# A nanobody against a bacterial Cro/CI family-related transcription regulator

The target was a bacterial transcription regulator, a Cro/CI family-related protein.

Target sequence: MPVDEPHRVLCHLDDLLERRGMTLAALADAVGVTVVNLSVLKNNRAKAVRFSTLTAICEALDCAVGELFTIAPE

Starting nanobody, numbered sequentially along the chain: QVQLVESGGGLVRPGGSLRLSCAASGSLSSFAVVGWYRQAPGKQRELVARIFKDDSPRYADSVKGRFTISRDNAKNAVYLQMNSLKPEDTAVYYCNAAKGLLSGEQYWGQGTQVTVSS

All structures and binding effects here were predicted from computer models rather than measured.

## CDR2 and the target's E59

The first mutant carried R50K in CDR2, and the binder ended up binding far worse in the prediction. Its R50 had formed a salt bridge with the target's E59, whereas the lysine version could not be placed reliably on the target. Since lysine keeps the positive charge, the bridge probably also depended on arginine's longer reach and broad guanidinium group.

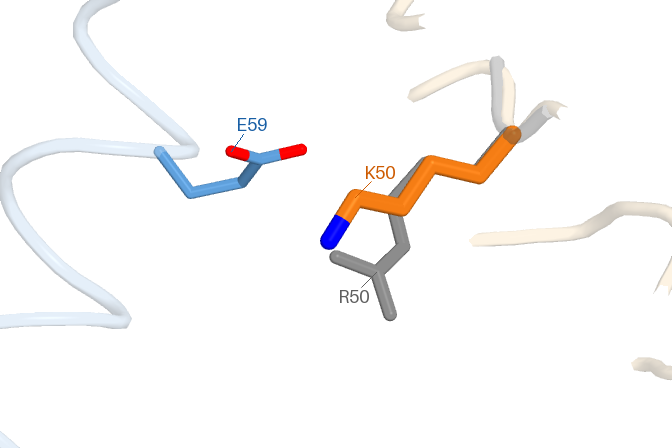
R50K beside the target's E59, overlaid on the parent's pose, with the old side chain gray, the new one orange and target residues blue. These views use one predicted model apiece and draw its polar contacts as dashes; only those that persist from model to model count as bonds in the text.

The R58G mutant, also in CDR2, was predicted to engage the target much less strongly than the parent sequence did. The binder's R58 had hydrogen-bonded to the backbone of the target's E59 and A60 and rested against E59 and D62, although it lay near the like charge of the target's R20. With glycine, no dependable binding arrangement emerged. The arginine's contacts apparently outweighed any repulsion.

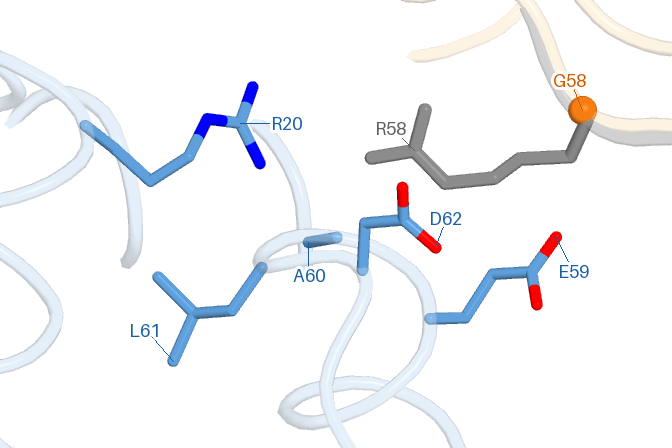
R58G overlaid on the parent's pose, with target residues R20, E59, A60 and D62.

## CDR3 and the helical surface around the target's V31

Combining K99S and L101V in CDR3 gave a large loss of predicted affinity. The binder's K99 had only grazed the target's D29, but L101 had made backbone hydrogen bonds with the target's A30 and V31 and nestled against V31, A56 and E59. The mutant's position on the target was uncertain. Valine, shorter and branched near the backbone, may have failed to fill the leucine's place, though the two changes were not separated.

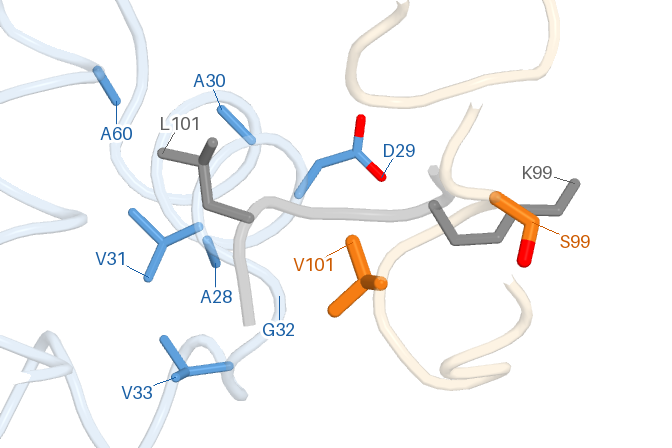
L101V and K99S overlaid on the parent's pose, near target residues D29, A30, V31 and A60.

L101F with S103T appeared, in the model, to render the binder far less potent at binding than the parent sequence. The binder's S103 had merely brushed the target's V31, so the replacement of L101 was the likelier cause of the poorly defined complex. A rigid aromatic ring may have fitted badly against the target's helices, suggesting that shape mattered here as well as hydrophobicity.

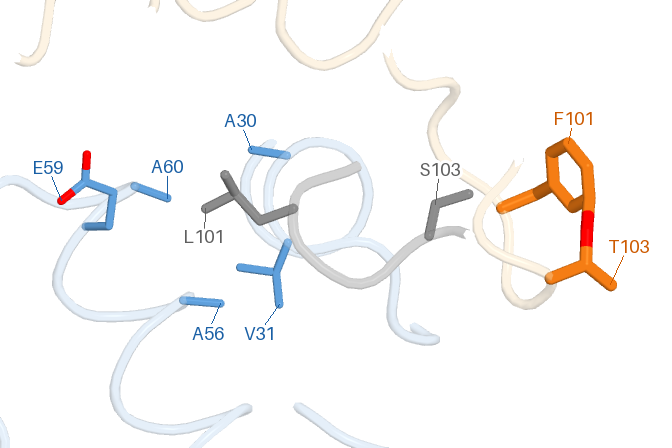
L101F and S103T overlaid on the parent's pose, near target residues A30, V31, A56 and E59.

With K53V in CDR2 and L102Y in CDR3, the binder ended up with much weaker predicted binding. Its K53 had made a salt bridge with the target's D29. L102 had joined the target's V31 through a backbone hydrogen bond and lain against V31, S52, T53 and A56. The model found no convincing fit for the mutant. Valine could not supply the charge and tyrosine may have been too bulky, so either could have been responsible.

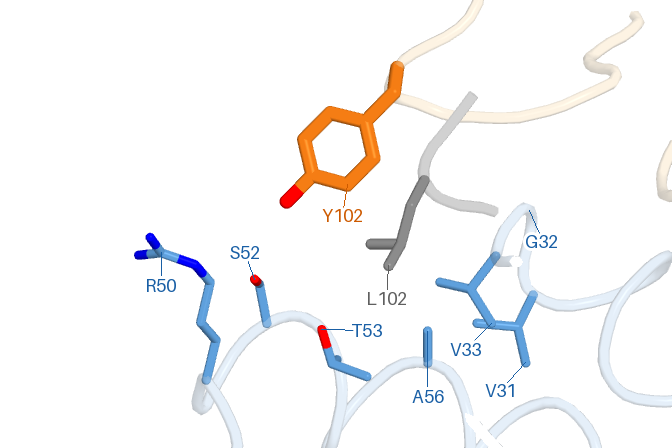
L102Y overlaid on the parent's pose, among target residues V31, S52, T53 and A56.

The G104E mutant, in CDR3, was predicted to engage the target more strongly than the parent sequence did. Neither glycine nor glutamate touched the target consistently, so the contacts did not explain the gain. Replacing a flexible glycine may have steadied the loop. G104E became part of the parent sequence.

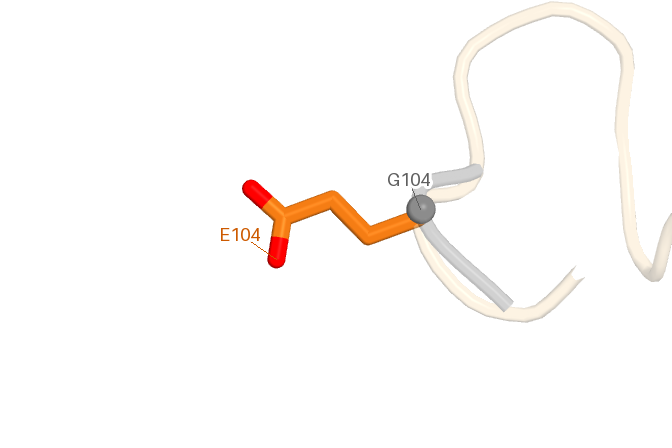
G104E in the binder, with no target residue close enough to be drawn.

## CDR2 and CDR3 across the target's helices

R50N together with S56E, both in CDR2, brought a steep drop in predicted affinity. The binder's R50 had lain against the target's E59 and formed a salt bridge with it, while S56 had made no lasting contact. The mutant had no well-defined placement. Short, neutral asparagine could not keep the bridge, which fitted the earlier suggestion that arginine was needed, though the added glutamate may also have contributed.

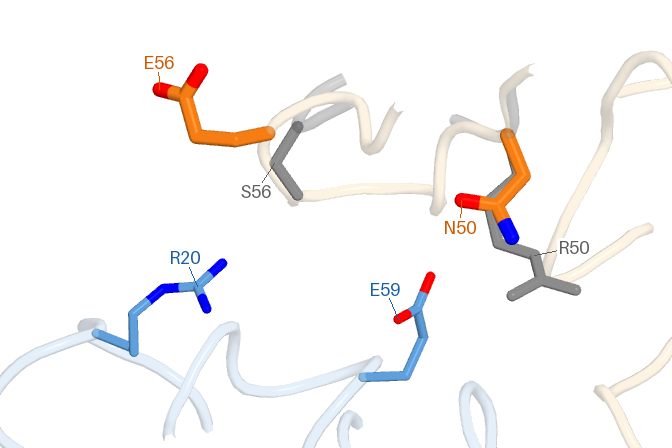
R50N and S56E overlaid on the parent's pose, with target residues R20 and E59.

P57A in CDR2 and G100N in CDR3 together appeared to make the binder more potent in the prediction. Position 57 had no regular contact before or after. G100 had only skimmed the target from D29 to G32, whereas N100 settled against A30, V31 and the loop residue G32.

Elsewhere, the binder's V33, F52 and K53 gained contact with the target's A30, M22 and D29, respectively, while its F52 and R58 lost their hold on E59. The asparagine plausibly filled space that glycine had left empty, but removing the proline might also have reshaped CDR2. Both changes were carried forward.

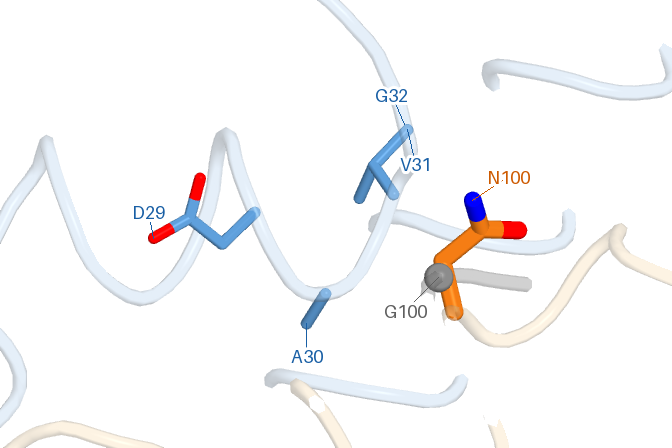
G100N beside target residues D29, A30, V31 and G32.

As for D54N with Y59N, both in CDR2, the binder ended up binding worse in the model. Its D54, which began the run in a salt bridge with the target's R20, by now lay against M22, T23 and A26 and hydrogen-bonded to the side chain and backbone of T23. N54 only brushed the target's R20, G21 and M22, and position 59 made no steady contact in either form.

The binder's V33, R50 and F52 also lost some close packing, while its L102 gained contact with the target's V31 and T53. With two changes and such scattered shifts, the decline could not be assigned to the missing aspartate.

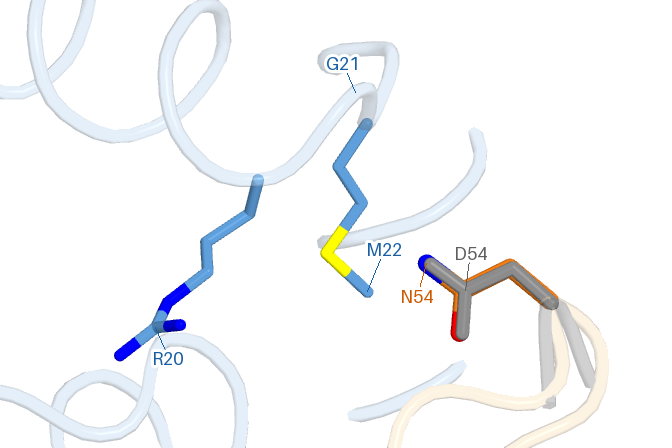
D54N near target residues R20, G21 and M22, with the parent binder overlaid on the mutant's pose.

The mutant carrying R58K and L101T was predicted to engage the target far less strongly than the parent sequence did. The binder's R58 had been hydrogen-bonding to the backbone of the target's R20 and A60. L101 had held the backbone of the target's A30 and rested on A56, E59 and A60. The mutant could not be positioned with confidence. Lysine offers fewer hydrogen-bond donors and threonine less nonpolar surface, so both sites may have suffered.

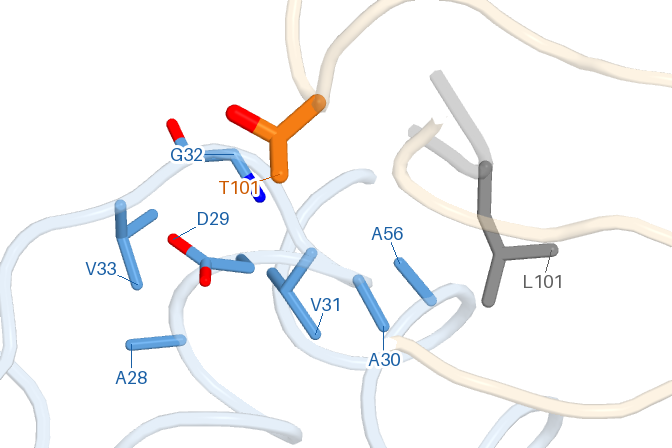
L101T overlaid on the parent's pose, near target residues A30, V31 and A56.

A32G in CDR1 with L102I in CDR3 left predicted affinity about level. The binder's A32 had rested against the target's D29, while glycine made only glancing contact with D29 and A30. I102 kept the leucine's contacts with the target's S52 and A56 and added V31. An aliphatic side chain of the same size seemed acceptable there, although a small gain and loss might have cancelled. Neither change was kept.

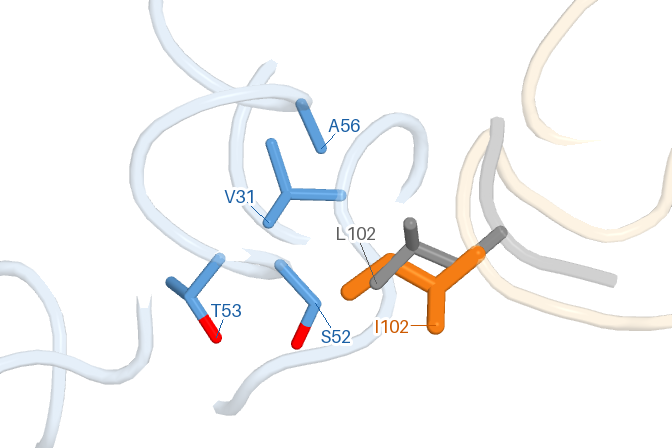
L102I among target residues V31, S52, T53 and A56.

K53R with D54S, in CDR2, appeared to render the binder more potent than the parent sequence in the model. R53 preserved the salt bridge with the target's D29. S54 gave up the aspartate's hydrogen bonds to the target's T23 and only lightly touched M22 and A26, so those bonds were evidently dispensable in this combination.

In CDR3, L101 gained contact with the target's A30, and L102 regained its backbone hydrogen bond and packing with V31, while the binder's V33, R50 and S56 lost some contact. The pair may have let CDR3 seat better, but neither change could be credited alone. Both entered the parent sequence.

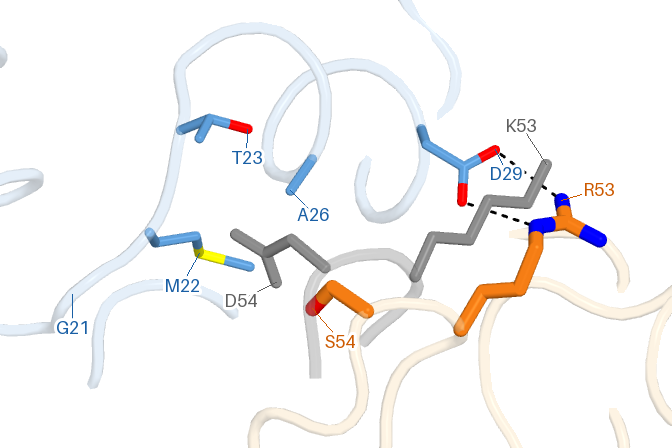
K53R and D54S near target residues M22, T23, A26 and D29.

## The contacts from the target's D29 to D62

With R58Y alone, the binder ended up with weaker predicted binding. Tyrosine still leaned on the target's D62 but lost the arginine's hydrogen bond to the backbone of A60. A salt bridge between the binder's framework residue K64 and the target's D62 also disappeared. The ring seemed to supply bulk without the positive charge and hydrogen bonding suited to this acidic helix end.

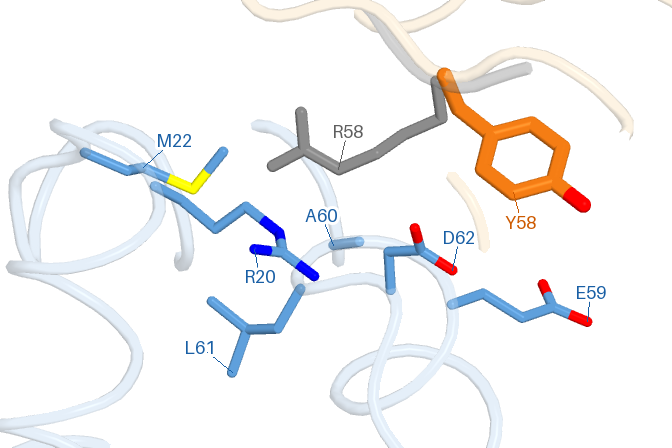
R58Y beside target residues E59, A60, L61 and D62.

The mutant combining R53V and L102D was predicted to engage the target much more weakly than the parent sequence did. The binder's R53 had paired with the target's D29, and L102 had covered V31, S52 and A56. No trustworthy complex emerged. Valine again removed the salt bridge, while aspartate brought a charge to a largely nonpolar patch, where shedding water would be costly. Either could account for the loss.

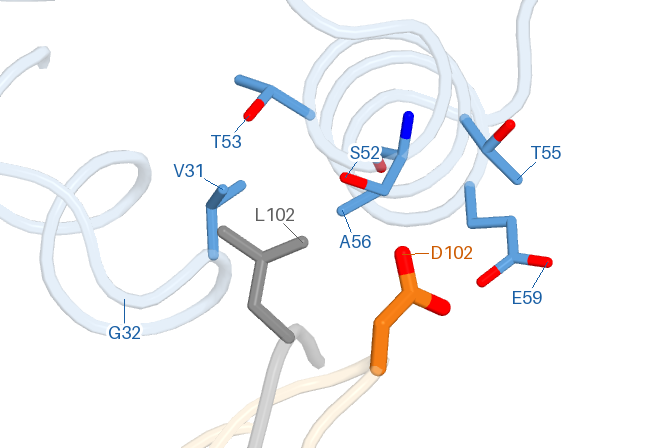
L102D overlaid on the parent's pose, near target residues V31, S52, A56 and E59.

R58W with N100L produced a large fall in predicted affinity. W58 touched and hydrogen-bonded to the target's D62, but the bond to the A60 backbone was gone, as was the salt bridge from the binder's K64. L100 kept contact with the target's G32 but not V31. The binder's A32 and L101 also slipped from the target's D29 and A30, and new contacts with E59 and T55 apparently did not compensate. Both changes may have disturbed the fit.

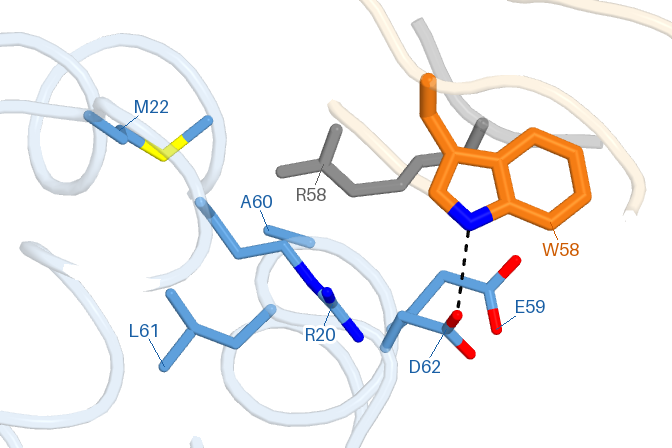
R58W beside target residues E59, A60, L61 and D62.

F52I in CDR2 with N100L appeared, by prediction, to make the binder far less potent. Its F52 had covered the target's A30 and A60, and N100 had rested on V31 and G32. The mutant's placement was unresolved. Small alanines leave room for a broad ring, which isoleucine may not have replaced. However, N100L had now featured in two large losses, so F52I could not be blamed alone.

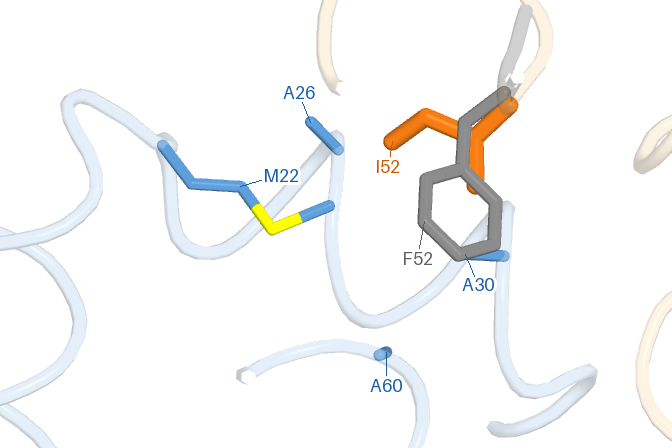
F52I overlaid on the parent's pose, near target residues M22, A26, A30 and A60.

As for R58V with N100H, the binder ended up binding worse in the prediction. H100 retained contact with the target's V31 and G32 and added a hydrogen bond to the V31 backbone. V58 still touched the target's D62 but could not hydrogen-bond to A60. The missing arginine was the likelier cause, given the results of R58G and R58Y, and the parent sequence was retained.

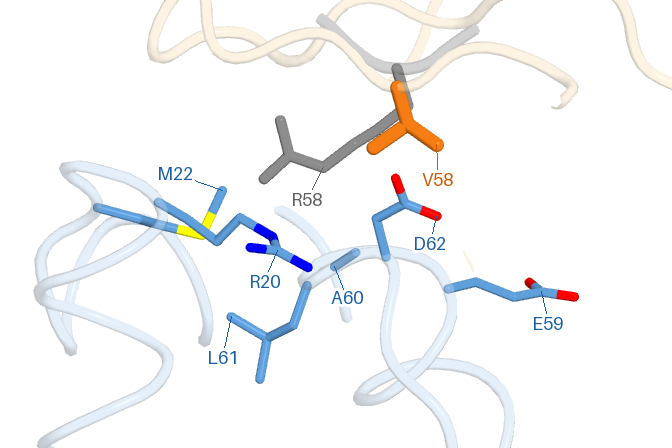
R58V beside target residues E59, A60, L61 and D62.

## What the target wants from a binder

The best design carried K53R, D54S, P57A, G100N and G104E. It was predicted to bind far better than the starting nanobody, with a confidently modelled interface.

Final sequence: QVQLVESGGGLVRPGGSLRLSCAASGSLSSFAVVGWYRQAPGKQRELVARIFRSDSARYADSVKGRFTISRDNAKNAVYLQMNSLKPEDTAVYYCNAAKNLLSEEQYWGQGTQVTVSS

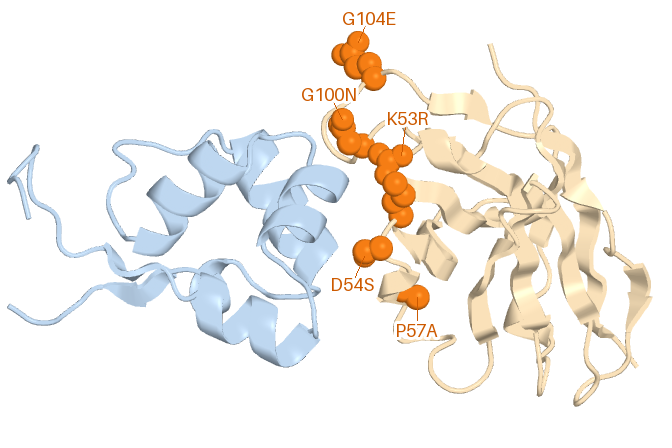
The final complex, with the target pale blue, the binder pale orange and side chains that differ from the start shown as orange spheres.

The predictions favored positive side chains facing the target's acidic residues: the binder's R50 at E59, arginine or lysine at position 53 facing D29, and framework K64 at D62. They also favored R58, which reached the backbone of the target's A60. At positions 50 and 58, every mutant lacking arginine fared worse, and even lysine alone at 50 caused a large predicted loss.

On the target's nonpolar surface, the predictions favored the binder's F52 over A30 and A60, L101 against A30, A56 and A60, and leucine or perhaps isoleucine at 102 against V31, S52 and A56. Backbone hydrogen bonds from L101 and L102 to the target's A30 and V31 secured CDR3. The favored design also had N100 beside the target's V31 and G32, and E104, whose benefit came without steady contact.

The predictions disfavored mutants with valine at binder position 53, leucine at 100, valine, threonine or phenylalanine at 101, and tyrosine or aspartate at 102. Each of these was tested alongside another change, so the evidence against them was less direct than the evidence for keeping R50 and R58.